Nanobody substitutions against a Spirosomataceae cupin domain-containing protein

A strand phenylalanine, contacted by neighbouring residues of the binder's CDR3 loop, marked the site on the target, a cupin domain-containing protein from Spirosomataceae. The binder was a 122-residue nanobody. All structures and binding outcomes described here were predicted by computation, not measured.

Target sequence: MFLKTAPLKTLPASFLFFLSLTTGFAQHQHDAKAEQKSNPLSFAPVFATMLTDPELKDYKMDSSLMTVAPGGQDTVAHRHDAELFGYIVEGKVEIGLDKGAPKTYSAGQMFYEKRKIMHSLTRNPDPSTPAKVLIIFIIKNGRPGYTKEYK

Starting nanobody: QVQLQESGGGLVQAGGSLRLSCAASGSLFGLNDMGWYRQAPGKEREFVATITYLRVASYADSVKGRFTISRDNAKNTVYLQMNSLKPEDTAVYYCAVIPSPFYYSGDDDIYWGQGTQVTVSS

Modelled complex:
């Protein structure tokens, strides 16, 4: 359980950006361009359910299809308070966990993130083809699914 | 900075009902889970309910059957319908954006609202 006051980040995707647009766009687009110029990950929800086995009381399963843009890379270190599995549907993805050397997974392969392992790298090494990963996680009710690793 | 705005709290007699609402910015709402937590005086903040983007809800045992969480993804709003209220439900209720493992657009773990007081008199 996390009890933090969360600071509001800038809201880069305001629809007003096309309106009075030139100054706000230049400033906002510069910030958005810095954050947006290769947001390499996108997610499409697939399926979710509460688990019904009494020994898994208060646990749910959730899943999304993650797409990693060609040559895309995300290095934001984080942890999941969940058991997480990734199955490579298409392409290749390089995954960095804890202090280990990153490993590359290809279509048909699967990786596992035990609860709270540090995830430091998601990378598509192919500069021309997107990678697609089915992400499945099992998490107890009320736990945060993502926690950025601060240093 | 205010990212979440709760409303709908108040004073109600035991057995009564209240409906809480929480509006969030679109970038904060996103594909994340939304939740309600509460904190009674002298106690730790505790989980009440969460709902996924696909509207799979989960509840603390103490509120199952009495509370219903729902979300309107087009309006970036989450709701908590609270029925059959008991004095033990008296607390400040906090809306929360719980980062999904699949999507994170902020730089913090959980985004908390300011809270809304719910007081249930006997």
């Amino acid at each position: 359980m996390f009890l933090k006051t969360a600071p509001l980040k800038t809201l880069p995707a305001s629809f007003l950006f096309f309106l009075s647009l030139t100054t706000g766009f230049a400033q906002h687009q510069h910030d958005a361009k810095a954050e947006q110029k290769s947001n390499p990950l996108s997610f499409a929800p697939v399926f979710a359910t509460m688990l019904t086995d009494p020994e898994l009381k208060d646990y749910k399963m959730d899943s999304s299809l993650m797409t990693v843009a060609p040559g895309g890379q995300d290095t934001v270190a984080h942890r999941h308070d969940a058991e997480l599995f990734g199955y490579i549907v298409e392409g290749k993805v390089e995954i960095g966990l804890d202090k280990g050397a990153p490993k590359t997974y290809s279509a048909g392969q699967m990786f596992y993130e035990k609860r709270k392992i540090m995830h430091s790298l998601t990378r598509n090494p192919d500069p021309s083809t997107p990678a697609k990963v089915l992400i499945i996680f099992i998490i107890k009710n009320g736990r945060p699914g993502y926690t950025k690793e601060y240093k | 900075q205010v990212q979440l705005q709760e409303s709908g709290g108040g004073l109600v007699q035991a057995g009564g009902s209240l409906r809480l609402s929480c509006a969030a910015s679109g970038s904060l709402f996103g594909l994340n889970d939304m939740g309600w937590y509460r904190q009674a005086p002298g106690k730790e903040r505790e989980f009440v309910a969460t709902i996924t983007y696909l509207r799979v809800a989960s509840y603390a045992d103490s509120v199952k059957g009495r509370f219903t969480i729902s979300r309107d993804n087009a309006k970036n709003t989450v709701y908590l319908q609270m029925n059959s209220l008991k004095p033990e439900d008296t607390a400040v209720y906090y809306c929360a954006v719980i980062p999904s493992p699949f999507y994170y657009s902020g730089d913090d773990d959980i985004y908390w609202g300011q809270g809304t007081q719910v007081t249930v008199s006997s």

Residues are numbered sequentially along each chain, not by an antibody scheme. Initially, CDR3 covered that phenylalanine, F137, and reached target loop residues G145 to T147. CDR1 and CDR2 lay along the target strand residues from F43 to M50, while the framework met target N141 and G142. Each trial made substitutions in the working design, the best nanobody up to that point, and was compared with it.

Trial 1. D33T and P99Y were made together. In CDR1, D33 had formed a salt bridge with target K60 near the like-charged D62; in CDR3, P99 had contacted target Y146 and shared a backbone hydrogen bond with G145. Predicted affinity turned out far lower, and the starting design was kept. The variant could not be placed reliably, so the lost charge pair and the bulkier tyrosine both remained possible causes.

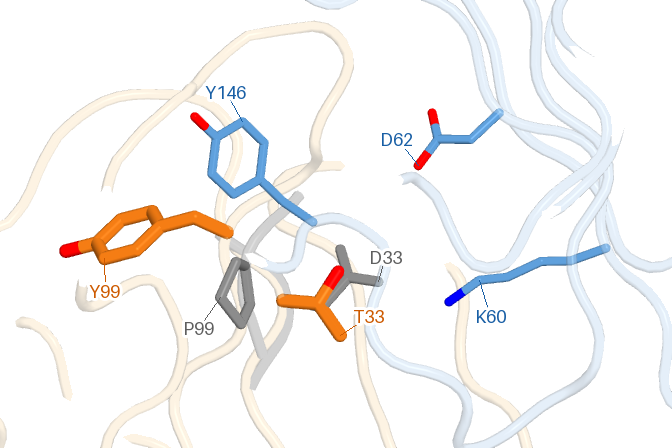
P99Y and D33T laid onto the earlier pose, with old side chains gray, new ones orange and target K60, D62 and Y146 blue. Dashes in these pictures mark polar contacts in a single prediction; the text goes by what most predictions agree on, which may be fewer bonds.

Trial 2. L54M, P101T and D109L were combined. L54 in CDR2 had rested against target P45 and F47; in CDR3, P101 had met target H80, L84, F137 and G145, and D109 had met T147. The variant showed a large loss in computed affinity and was dropped. No dependable binding geometry emerged to show which substitution was responsible.

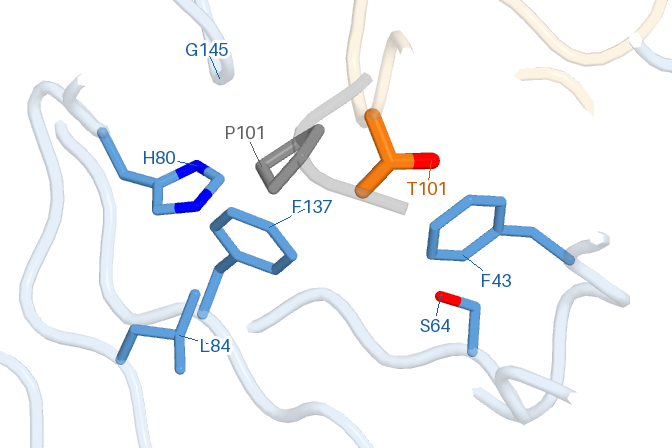
P101T with target H80, L84, F137 and G145.

Trial 3. P101F alone replaced the proline that lay against target H80, L84, F137 and G145. It was predicted to enhance affinity and entered the working design. The nanobody shifted, and F101 contacted target F43, D62, S63, S64, I135 and F137, much of which binder F102 had covered at the start. The phenyl ring probably suited this strand surface by burying its aromatic and aliphatic side chains.

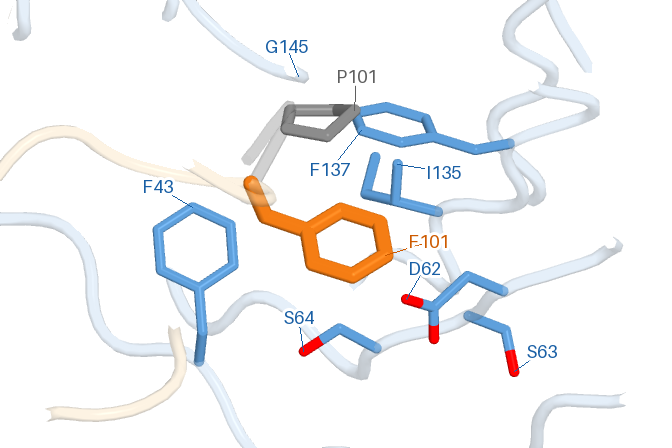
P101F with target F43, D62, S63, S64, I135 and F137.

Trial 4. S100V changed a CDR3 serine that only grazed target F137, G145 and Y146. Introduced into the working design, it loosened predicted binding and was not retained. V100 settled against F137 and binder D109 gained a salt bridge with target K151, but binder P99 lost a contact it had acquired with target P144. A β-branched side chain may have strained the loop more than the new contacts repaid.

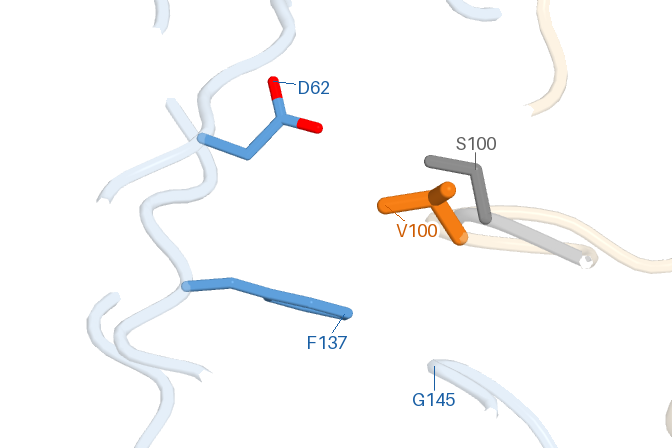
S100V with target D62, F137 and G145.

Trial 5. L31F, L54Y and Y103R altered all three CDRs. L31 had touched target P45, L54 had touched P45 and F47, and Y103 had lain against Y146. Binding was expected to be far weaker than the working design's, and the variant was discarded. Its placement was uncertain, so crowding near P45 could not be distinguished from the loss of an aromatic partner for Y146.

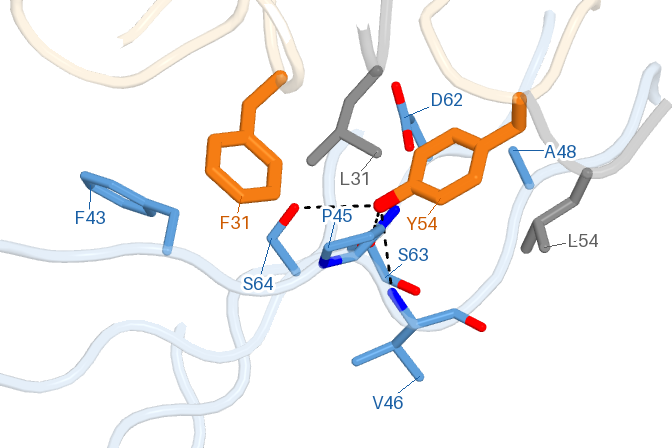
L54Y and L31F with target F43, P45, V46 and A48.

Trial 6. L54I was paired with D109N. L54 had contacted target P45 and F47, whereas D109 now only brushed target T147. In the prediction, the pair seemed to diminish affinity sharply, and neither was kept. I54 added target A48 to the leucine's contacts and N109 stayed marginal, but the nanobody moved, separating binder T52, V56 and P99 from target K60, M50 and P144, respectively. Altered branching at position 54 may have displaced CDR2, although that substitution was not isolated.

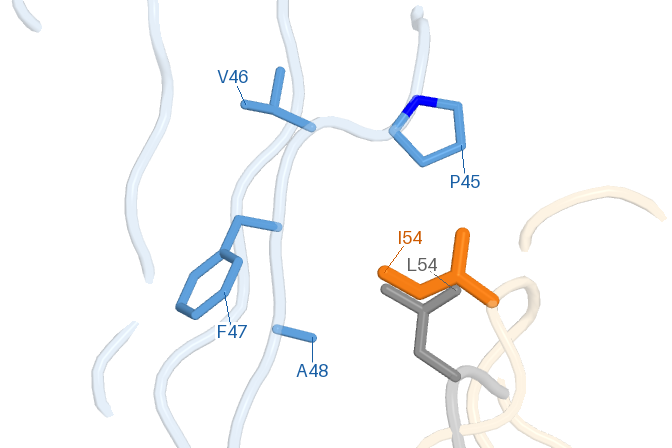
L54I with target P45, V46, F47 and A48.

Trial 7. S58R and I98P were introduced together. S58 in CDR2 had contacted target M50 and hydrogen-bonded to N141, and I98 in CDR3 had rested on target G142. Modelled affinity proved far lower, leaving the working design unchanged. No trustworthy complex was obtained. Arginine might have been too large for its space, or proline might have distorted the base of CDR3.

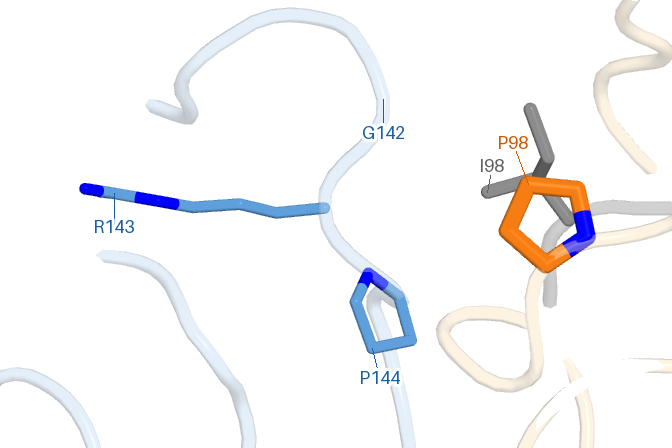
I98P laid onto the earlier pose, with target G142, R143 and P144.

Trial 8. F101W enlarged the ring seated against target F43, D62, S63, S64, I135 and F137. The result was a loss in predicted affinity, so phenylalanine stayed. W101 kept those partners and also reached target I136, but the pose changed and binder P99 left target P144. Accommodating the larger indole probably compromised the fit elsewhere.

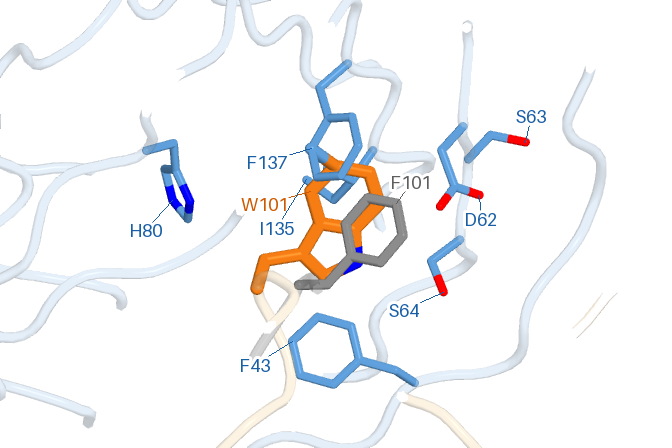
F101W with target F43, S64, H80, I135 and F137.

Trial 9. D33S and F101L removed both the charge paired with target K60 and the ring lying against target F43, I135 and F137. Together they were predicted to reduce affinity greatly and were set aside. The binding mode was unresolved. As in trial 1, loss of the salt bridge was a plausible cause, but it again came with another change.

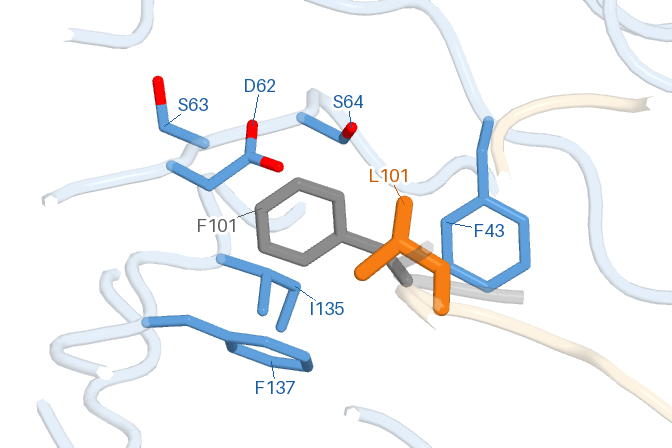
F101L with target F43, D62, I135 and F137.

Trial 10. F101H was combined with D109N, changing the ring on the target strands and the aspartate at the edge of target T147. Built into the working design, they loosened modelled binding and were not adopted. In a shifted pose, H101 met target D62, F137 and G145 but no longer F43, S63, S64 or I135. N109 had no stable partner, and binder P99 lost target P144. The smaller, more polar imidazole was probably a poorer match for the hydrophobic patch, though D109N may have contributed.

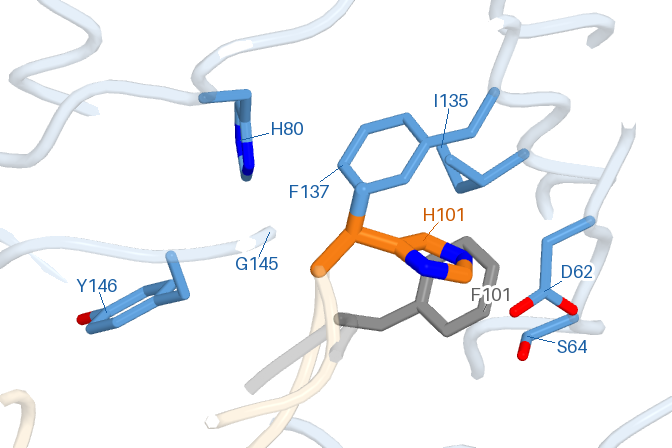
F101H with target D62, I135, F137 and G145.

Trial 11. L54F alone replaced the CDR2 leucine beside target P45 and F47. Expected binding was much weaker than that of the working design, which kept its leucine. F54 held both contacts and added target V46, but the nanobody was repositioned, with binder P99 losing target P144 and binder F101 losing target D62. Together with the earlier variants at position 54, this suggested that leucine's shape mattered more than hydrophobicity alone.

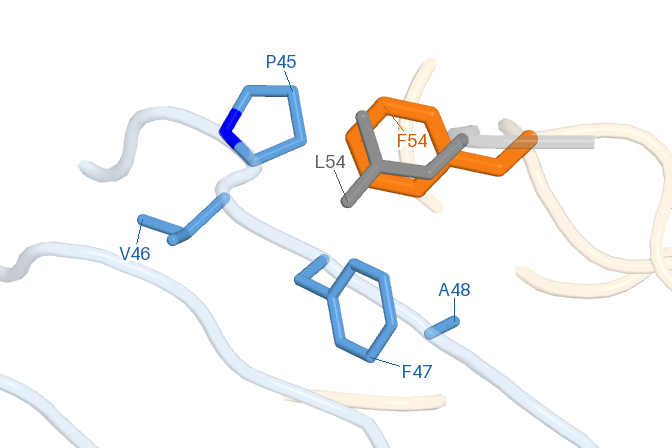
L54F with target P45, V46, F47 and A48.

Trial 12. Y53K exchanged a CDR2 tyrosine that lay against target P45. It appeared to diminish computed affinity severely and was rejected. K53 still reached P45, but in the altered pose binder L31, P99 and F101 parted from target P45, P144 and D62, respectively. Aromatic rings stack well on proline, and a flexible, charged lysine probably gave less support.

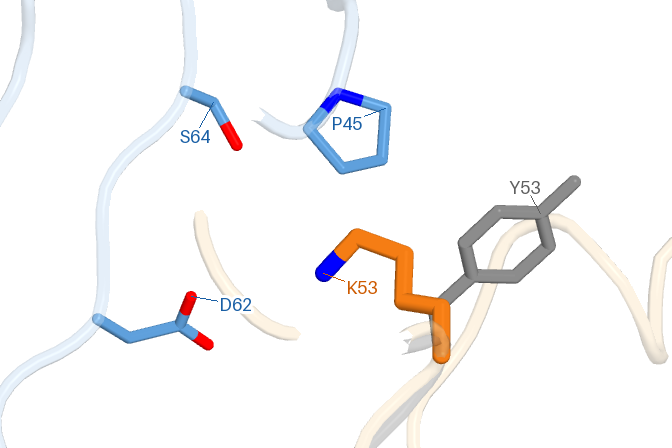
Y53K with target P45, D62 and S64.

Trial 13. D109E and I110K changed CDR3 residues that had only skimmed target T147 and G142, respectively. Predicted affinity came out lower, and the working design stood. Neither new side chain engaged the target consistently, the pose moved, and binder P99 again lost target P144. The effect may have been indirect, through loop conformation.

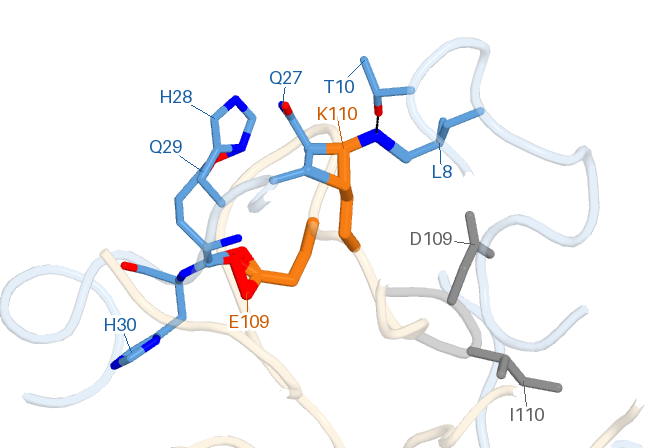
D109E and I110K, with the old binder laid onto the new pose and target L8, T10 and Q27 to H30 drawn.

Trial 14. L31N, S100I and D109S were made together. L31 had contacted target P45, S100 had lightly met target F137, G145 and Y146, and D109 had grazed T147. The variant registered a loss in modelled affinity and was not carried forward. N31, I100 and S109 contacted P45, F137 and T147, respectively. As the nanobody shifted, its K64 formed a salt bridge with target D58 and its P99 left target P144. The pattern resembled trial 4, consistent with a cost of β-branching at position 100.

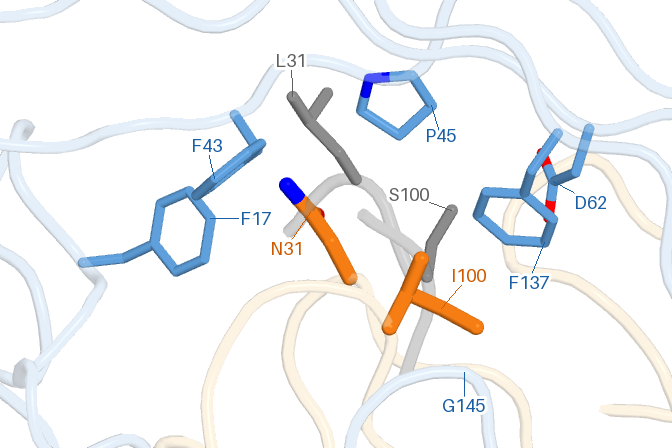
S100I and L31N with target F43, P45, F137 and G145.

Trial 15. L31I, P99L and S105G were combined. L31 had touched target P45, P99 had contacted target P144 and Y146 while hydrogen-bonding to G145, and S105 in CDR3 had lacked a steady partner. The set was predicted to enhance affinity, and all three joined the working design. In the adjusted pose, I31 reached target F43 as well as P45, L99 kept the backbone hydrogen bond and the Y146 contact, and binder I98 took over P144. G105 remained free. Better hydrophobic packing was a plausible reason, but no single substitution could be credited.

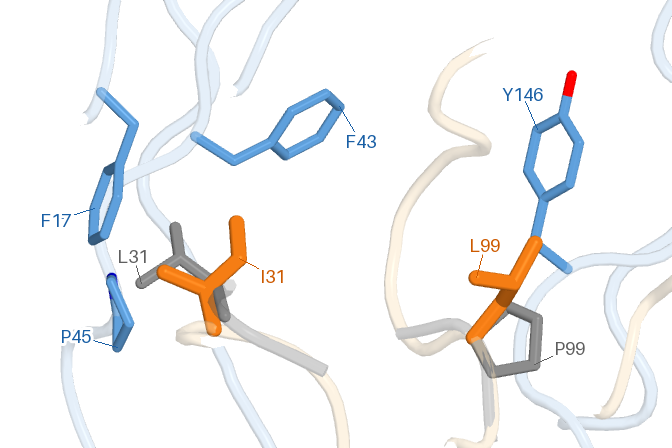
P99L and L31I, with the old binder laid onto the new pose and target F17, F43, P45 and Y146 drawn.

Trial 16. G105W placed a large ring at a CDR3 position that had no regular contact with the target. Added to the working design, it roughly preserved predicted binding, and glycine was retained. W105 made only glancing contact with target E35, suggesting that the position lay outside the main interface.

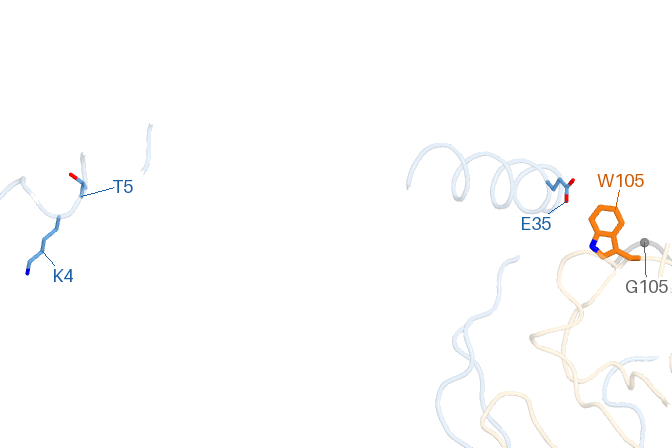
G105W with target K4, T5 and E35.

Trial 17. F29G and S58G removed two side chains. F29 in CDR1 had made no lasting target contact, while S58 had lain against target M50 and hydrogen-bonded to N141. Binding was expected to be stronger than the working design's, and both were adopted. G58 only brushed M50 and N141, without the hydrogen bond, and binder I31 gained target A44. The glycines may have let the loops settle more closely, but the contacts did not clearly explain the gain.

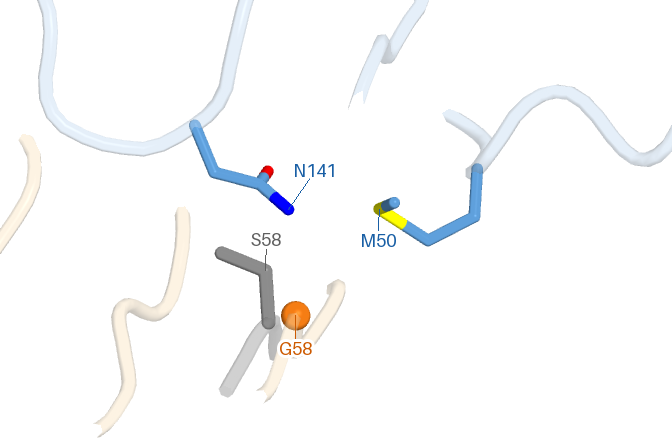
S58G with target M50 and N141.

The best design overall carried F29G, L31I, S58G, P99L, F101 in place of P101, and S105G. Its interface was modelled with confidence, and it was predicted to bind far better than the starting nanobody.

Final nanobody: QVQLQESGGGLVQAGGSLRLSCAASGSLGGINDMGWYRQAPGKEREFVATITYLRVAGYADSVKGRFTISRDNAKNTVYLQMNSLKPEDTAVYYCAVILSFFYYGGDDDIYWGQGTQVTVSS

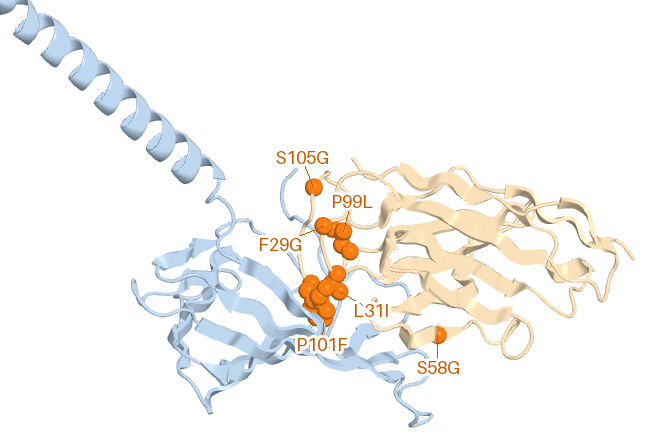
The whole final complex, with the target pale blue, the binder pale orange and side chains that differ from the start as orange spheres.

The predictions favored phenylalanine at binder position 101, against target F43, I135 and F137. This was the only gain traced to one substitution; tryptophan did worse, as did variants containing histidine or leucine there. Around target P45, they favored an aliphatic residue at binder position 31, tyrosine at 53 and leucine at 54, with binder V56 covering target A48 to M50. Along the target loop, the preferred design placed hydrophobic I98 and L99 against target P144 and Y146, while the backbones of L99 and the small S100 hydrogen-bonded to target G145 and Y146.

Acidic binder residues complemented the surrounding lysines: D33, D107 and D108 paired with target K60, K148 and K151, respectively. Binder D109 hydrogen-bonded to target T147. Every variant replacing D33 or D109 lost predicted affinity, though always alongside other substitutions. Glycines at binder positions 29 and 58 were favored as a pair, and position 105 tolerated very different sizes. The predictions argued against a ring at binder position 54, lysine at 53 and β-branched residues at 100, and more generally against adding a local contact at the expense of the fit across the rest of the site.